The site considered here, on the penicillinase repressor from an unclassified Lactobacillus, poses a problem of mixed chemistry. Its helices display aliphatic and aromatic side chains close to acidic and basic ones, so a binder has to cover nonpolar surface while accommodating the charges around it. All structures and binding outcomes below are computed predictions, and none comes from an assay.

Target sequence: MKKLTNGEEEVMIVLWESDKPLSSKGIVDVDTSLKQTVVQSVLRRLLKKGFIKTSGIAYSGPSITREYEPLISEEDYFSNIIPKSALKKVVNNFITNDENEEDLKELYQIFKDKLIEKDQSK

Starting sequence of the 69-residue minibinder: SLREVLERLADKYQRQAAAALERVRRAQRRAGEEPSEERREAVRRARREFRRIALKWQGVLDALEALSQ

Here is the predicted structure of the unmutated complex.
């Protein structure tokens, strides 16, 4: 499973945090930093990659609404993107240095910039 | 078998830990961008959840190691 772009992850996070399927407008309503045309393009790519599906038919009433829901869970995605060995190192460090609660931000940055790229690079 | 049960739990907790770590990162980013008590509480809540899962995963891994001895 390949890592999604930042824009693709942002849309997936909205869908994963939602208890229900959302339309492109519904996604923008949740994350107002996103533009609807960008979201629509991202949704098309996520459909093609198999990360989401349409949740049903659009009715012909005054509006036609297509809604989306995840096919790939948050747990499955991140467990695939973060190597097990790297995650173990973060966990061991966290457990060992429990009193450093504010350091999780720093540890995650180190993990993202050094361990993930190192494990995912050729 | 007990080993098979522990292996399934280890996989489950690894998946949960990966997601929980990312939830901590998101909460920290949001609190850094727009600080508030609500956002600081969200960071504390996410960290507690990650800690809970991390301890379970480590415990299962320790049990698996003991079975291999």
């Amino acid at each position: 499973m390949k890592k999604l772009t930042n824009g693709e992850e942002e849309v997936m996070i909205v869908l994963w945090e939602s208890d229900k399927p959302l339309s492109s407008k519904g996604i923008v309503d949740v994350d107002t930093s996103l533009k609807q045309t960008v979201v629509q393009s991202v949704l098309r790519r996520l459909l093609k990659k198999g990360f989401i599906k349409t949740s049903g038919i659009a009715y012909s009433g005054p509006s036609i609404t297509r809604e989306y829901e995840p096919l790939i869970s948050e747990e499955d995605y991140f467990s695939n993107i973060i190597p097990k060995s790297a995650l173990k190192k973060v966990v061991n460090n966290f457990i060992t240095n429990d009193e450093n609660e504010e350091d999780l931000k720093e540890l995650y940055q180190i993990f993202k910039d050094k361990l993930i790229e190192k494990d995912q690079s050729k | 078998s007990l080993r098979e049960v522990l292996e399934r739990l280890a996989d489950k907790y690894q998946r949960q830990a990966a997601a929980a770590l990312e939830r901590v990162r998101r909460a920290q980013r949001r609190a850094g961008e727009e600080p508030s008590e609500e956002r600081r509480e969200a960071v504390r809540r996410a960290r507690r959840e990650f800690r809970r899962i991390a301890l379970k995963w480590q415990g299962v891994l320790d049990a698996l190691e003991a079975l291999s001895q």

The binder meets the target with two helices. Helix 1 runs past the target's F78 and its acidic E17, E74, E75 and D76, while helix 2 lies along K88, V91, F94 and I95. Each variant carries one substitution in the binder and is compared with the reference, the best design so far, which is initially the starting sequence.

## R15N

R15N, in helix 1, is predicted to be deleterious. The original arginine lies against the target's E75 and S79 and forms a salt bridge with D76. Asparagine is shorter and uncharged, so it probably cannot replace that pairing, and the variant cannot be placed reliably on the target. The reference keeps R15.

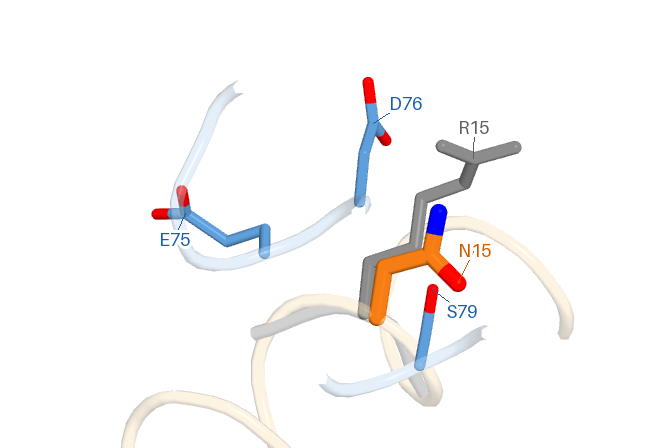
R15N beside the target's E75, D76 and S79, with the old side chain in gray, the new one in orange and target residues in blue. These views use one predicted model apiece and draw its polar contacts as dashes; some don't hold up in repeat predictions, and the text doesn't count them.

## F50Y

For F50Y, in helix 2, the predicted effect is strongly negative. F50 rests against the target's V91 and F94, whereas the tyrosine variant has no dependable binding mode. The only addition is a hydroxyl group, which suggests that this nonpolar patch offers it too little room or no hydrogen-bonding partner. F50 stays.

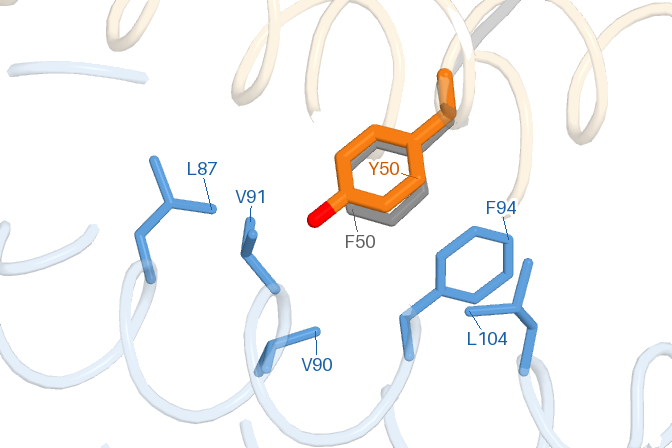
F50Y, laid onto the earlier design's pose, with the target's L87, V90, V91, F94 and L104.

## A18V

With A18V, predicted affinity decreases sharply. The methyl group of A18, in helix 1, meets the target's F78 and S79; with valine, the arrangement of the complex becomes uncertain. A larger side chain plausibly holds the helices apart here, even though it is nonpolar. Alanine is retained.

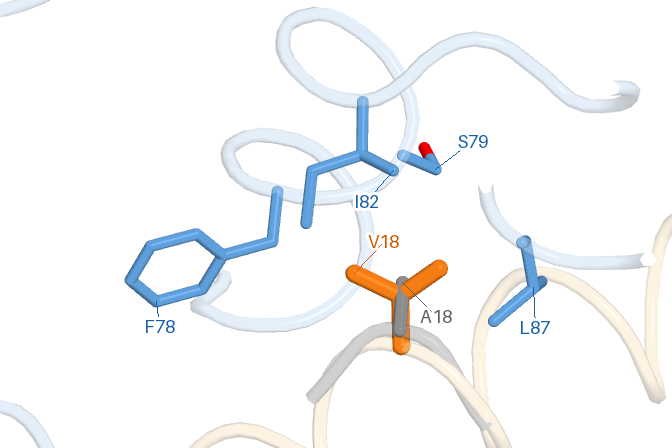
A18V near the target's F78, S79, I82 and L87.

## A54K

The A54K variant is predicted to bind much worse. A54 sits in helix 2 against the target's V91, and the lysine variant yields no trustworthy model of the complex. Lysine brings both length and charge to a small nonpolar contact, and either could be responsible. The reference is unchanged.

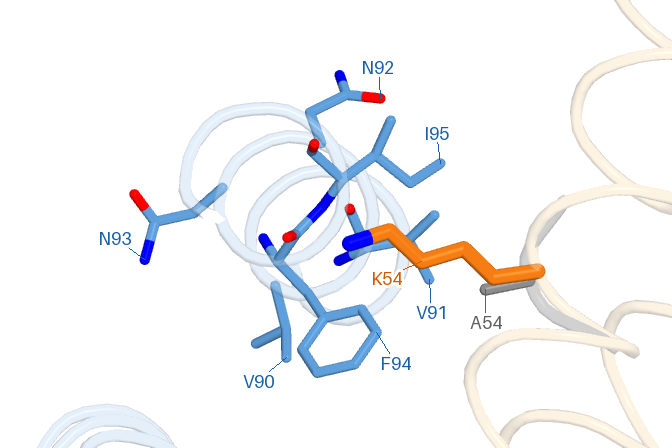
A54K, laid onto the earlier design's pose, with the target's V90, V91, N92, N93, F94 and I95.

## L21V

L21V, in helix 1, is predicted to be highly beneficial. Leucine presses against the target's L87 and V90, while the shorter valine only grazes these residues and I82. Elsewhere, the binder's E22 gains contact with I82 and its R23 settles against E74, although its R51 loses both contact and salt bridge with D98.

The smaller side chain may let helix 1 seat more comfortably, but the contacts alone do not account for so large a gain. This variant becomes the reference.

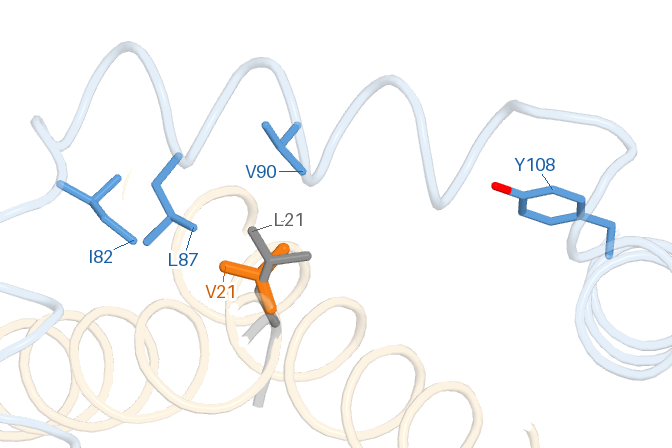
L21V among the target's I82, L87, V90 and Y108.

## Q28E

The predicted effect of Q28E is negative. Neither glutamine nor glutamate at this helix 1 position makes a persistent target contact in this comparison. Nevertheless, the binder shifts: its R23 no longer rests against the target's E74, and its R51 and L55 lose contact with L104. Added negative charge may be unfavorable near an acidic surface, though no direct contact establishes this. Q28 is kept.

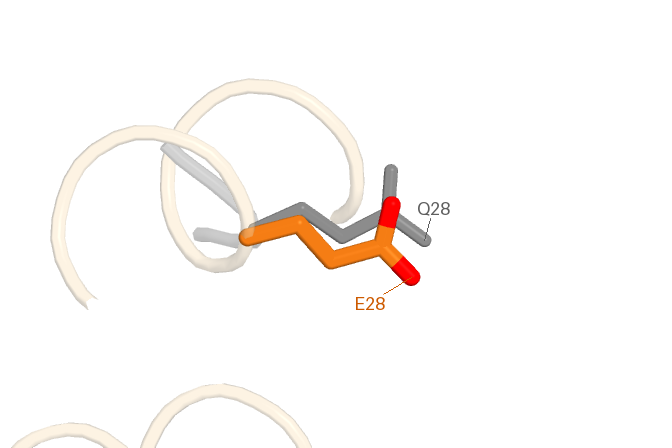
Q28E, with no target residue close enough to be drawn.

## F50R

F50R is predicted to be severely deleterious. It removes the phenyl ring that lies against the target's V91 and F94, and no well-defined complex results. Together with F50Y, this suggests that the patch suits a wholly nonpolar side chain and tolerates polar groups poorly, whether charged or neutral. The reference retains F50.

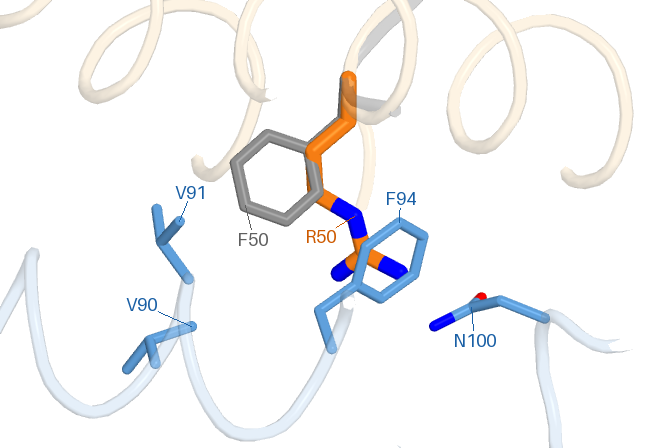
F50R, laid onto the earlier design's pose, with the target's V90, V91, F94 and N100.

## W57Q

Predicted affinity decreases greatly with W57Q. In helix 2, the broad indole of W57 spans the target's K84, L87, K88 and V91. Such a ring can cover both aliphatic residues and the hydrocarbon portions of lysines. Glutamine offers far less nonpolar surface, which probably explains why the variant's position on the target is unresolved. W57 remains.

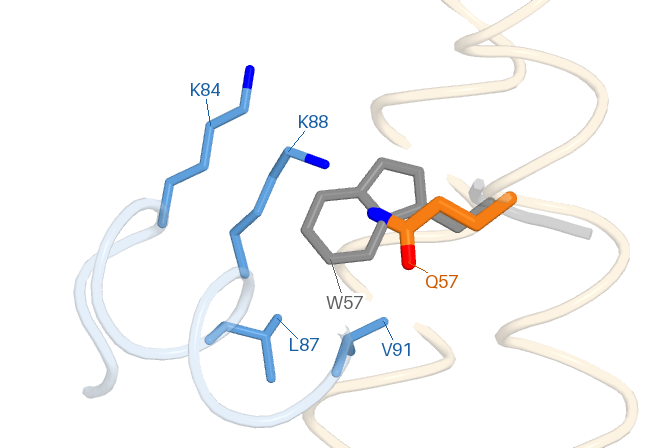
W57Q, laid onto the earlier design's pose, with the target's K84, L87, K88 and V91.

## R15Q

The R15Q variant is predicted to bind far worse. Glutamine still touches the target's S79, but it gives up arginine's contact with E75 and salt bridge with D76. Since both neutral amides tried here lower predicted affinity, polarity alone seems insufficient: the position appears to need arginine's charge, its reach, or both. R15 stays.

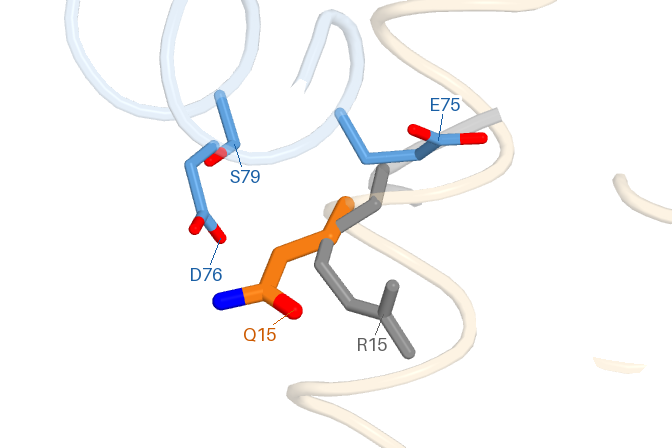
R15Q with the target's E75, D76 and S79.

## Q58V

Q58V, in helix 2, has a large negative predicted effect. In the reference, Q58 only brushes the target's N92 and I95, yet the valine variant has no reliable bound arrangement. Such light contacts do not explain the loss. Valine's inability to form side-chain hydrogen bonds and its lower helix propensity are possible causes. Glutamine is retained.

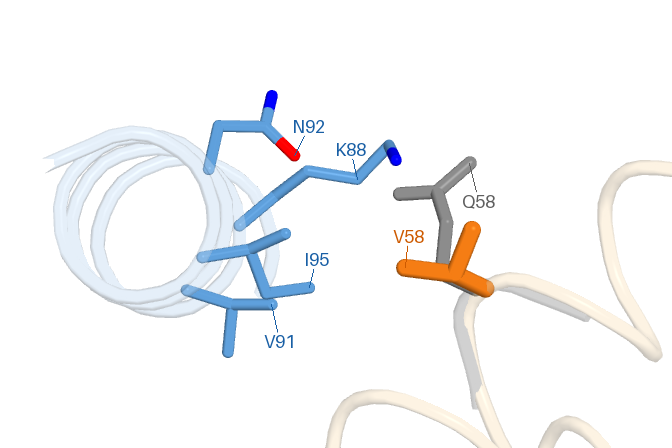
Q58V, laid onto the earlier design's pose, with the target's K88, V91, N92 and I95.

## A19M

A19M, in helix 1, is predicted to be deleterious. Methionine touches the target's E74 and E75, just as alanine does. The binder's R15 gains a salt bridge with E75 and its F50 gains contact with V90, but its R23 no longer rests against E74 and its R51 leaves L104. A larger nonpolar group may fit poorly beside these carboxylates, although the mixed changes leave the cause uncertain. A19 is kept.

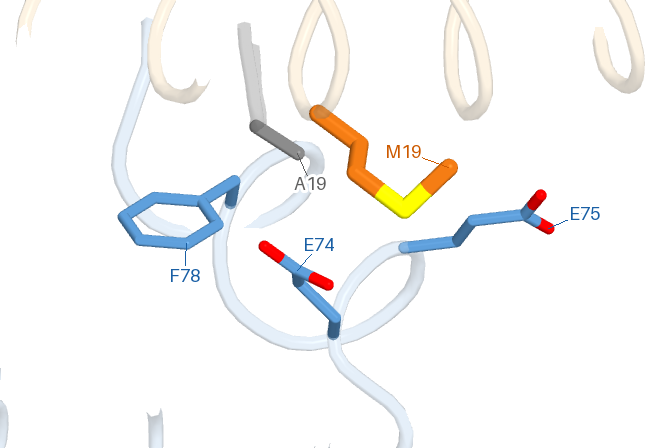
A19M beside the target's E74, E75 and F78.

## E22M

With E22M, predicted affinity increases. Glutamate and methionine at this helix 1 position touch the same target residues, F78 and I82, so the likely difference is chemical. A carboxylate is costly to withdraw from water against nonpolar neighbors, whereas methionine's flexible, uncharged chain suits them. The variant, carrying L21V and E22M, becomes the reference.

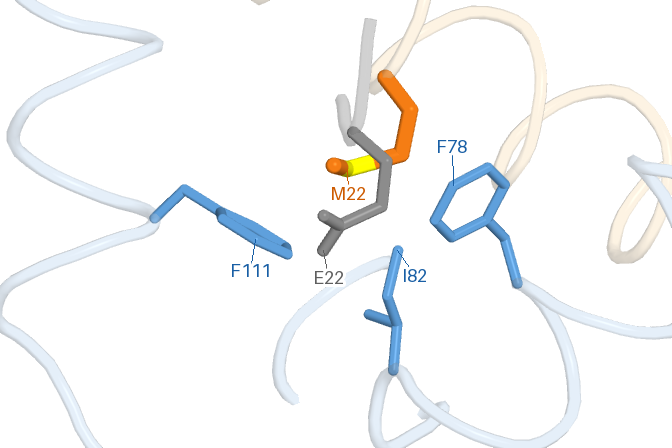
E22M with the target's F78, I82 and F111.

## R26E

For R26E, the predicted effect is strongly negative. R26, in helix 1, lies against the target's I13 and forms salt bridges with E17 and E74. Reversing its charge would be expected to turn attraction into repulsion, and the variant cannot be positioned with any certainty. The reference keeps R26.

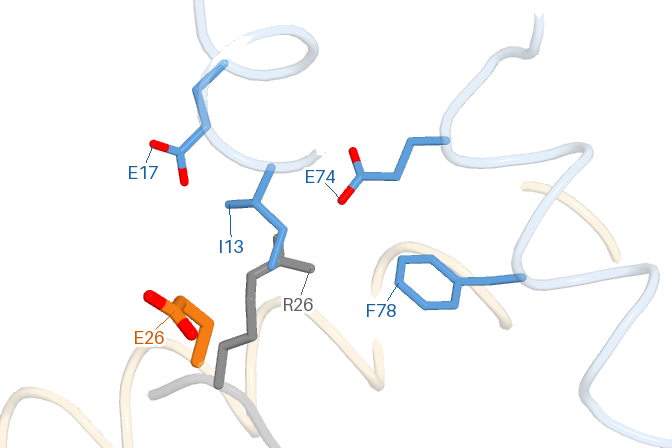
R26E with the target's I13, E17, E74 and F78.

## A18F

The A18F variant is predicted to bind much worse. Where alanine meets the target's F78 and S79, phenylalanine reaches F78, I82, L87 and V90, and the binder moves. Its D11 gains a salt bridge with K84, its Q14 trades packing against K84 for a hydrogen bond to that residue's backbone, and its A17 reaches V91. Meanwhile, the binder's R15 loses E75 and its M22 loses F78.

As with valine, the likely problem is bulk: new contacts do not compensate for displacing the binder. A18 remains.

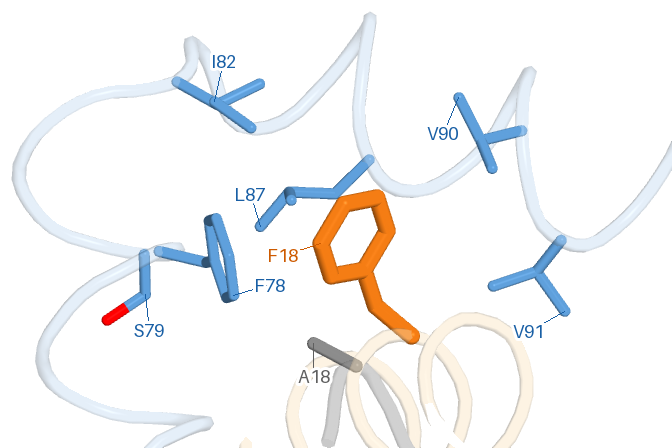
A18F among the target's F78, S79, I82, L87, V90 and V91.

## A19F

Predicted affinity decreases steeply with A19F. The ring keeps alanine's contacts with the target's E74 and E75 and adds F78, but the binder is repositioned. Its D11 pairs with K84, its Q14 moves from K84 to L87, and its R15 also meets L87 while losing E75 and the D76 salt bridge. With A19M, this suggests that large nonpolar side chains here disturb neighboring interactions. Alanine stays.

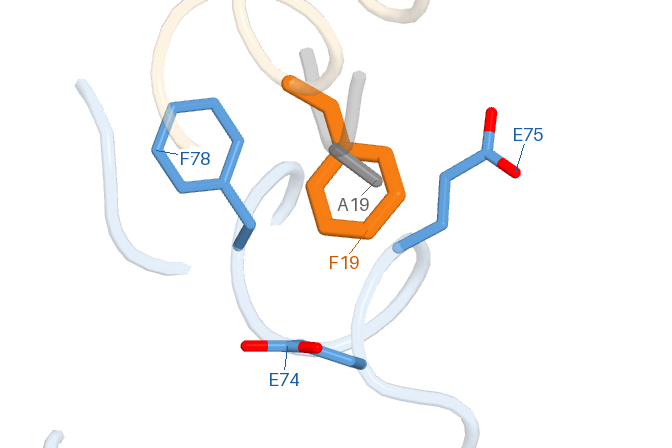
A19F with the target's E74, E75 and F78.

## A17V

A17V, in helix 1, is predicted to be neutral. Alanine lightly touches the target's L87, and valine makes fuller contact with it. The extra packing may be too modest to matter or may be offset by valine's weaker preference for helices. The reference is unchanged.

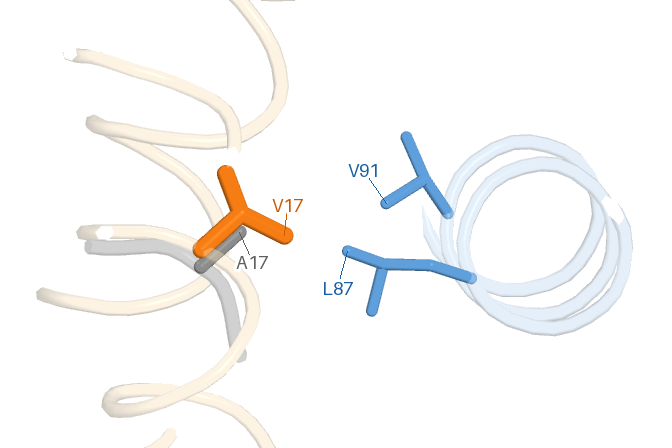
A17V near the target's L87 and V91.

## The resulting design

The best design overall carries L21V and E22M and is predicted to bind far better than the starting sequence.

Its sequence is: SLREVLERLADKYQRQAAAAVMRVRRAQRRAGEEPSEERREAVRRARREFRRIALKWQGVLDALEALSQ

Its interface is modelled with confidence. In this model, the binder's V21 contacts the target's L107, its Q28 touches L104, and its Q58 hydrogen-bonds to K88, so some finer contacts differ from those in the earlier comparisons.

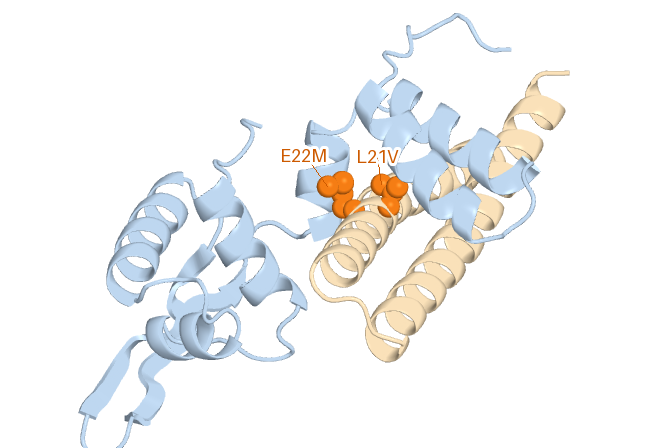
The whole final complex, with the target in pale blue, the binder in pale orange and the side chains that differ from the start as orange spheres.

## What the target asks of a binder

The predictions favor a nonpolar center with positive charges facing the acidic border. On binder helix 2, they favor phenylalanine at 50 against the target's V91 and F94, tryptophan at 57 across K84, L87, K88 and V91, alanine over lysine at 54, and glutamine over valine at 58. On helix 1, they favor arginines at 15 and 26, paired with the target's D76 and with E17 and E74, respectively. Alanine suits 18 and 19, valine is preferred to leucine at 21, and methionine is preferred to glutamate at 22, beside the target's F78 and I82. Position 17 accepts alanine or valine.

The changes to avoid, by these predictions, are added bulk at 18 or 19, polar groups at 50, a smaller polar residue at 57, loss of arginine at 15, and glutamate at 26 or 28. Matching side-chain size and charge to the local surface appears to matter more than adding contacts.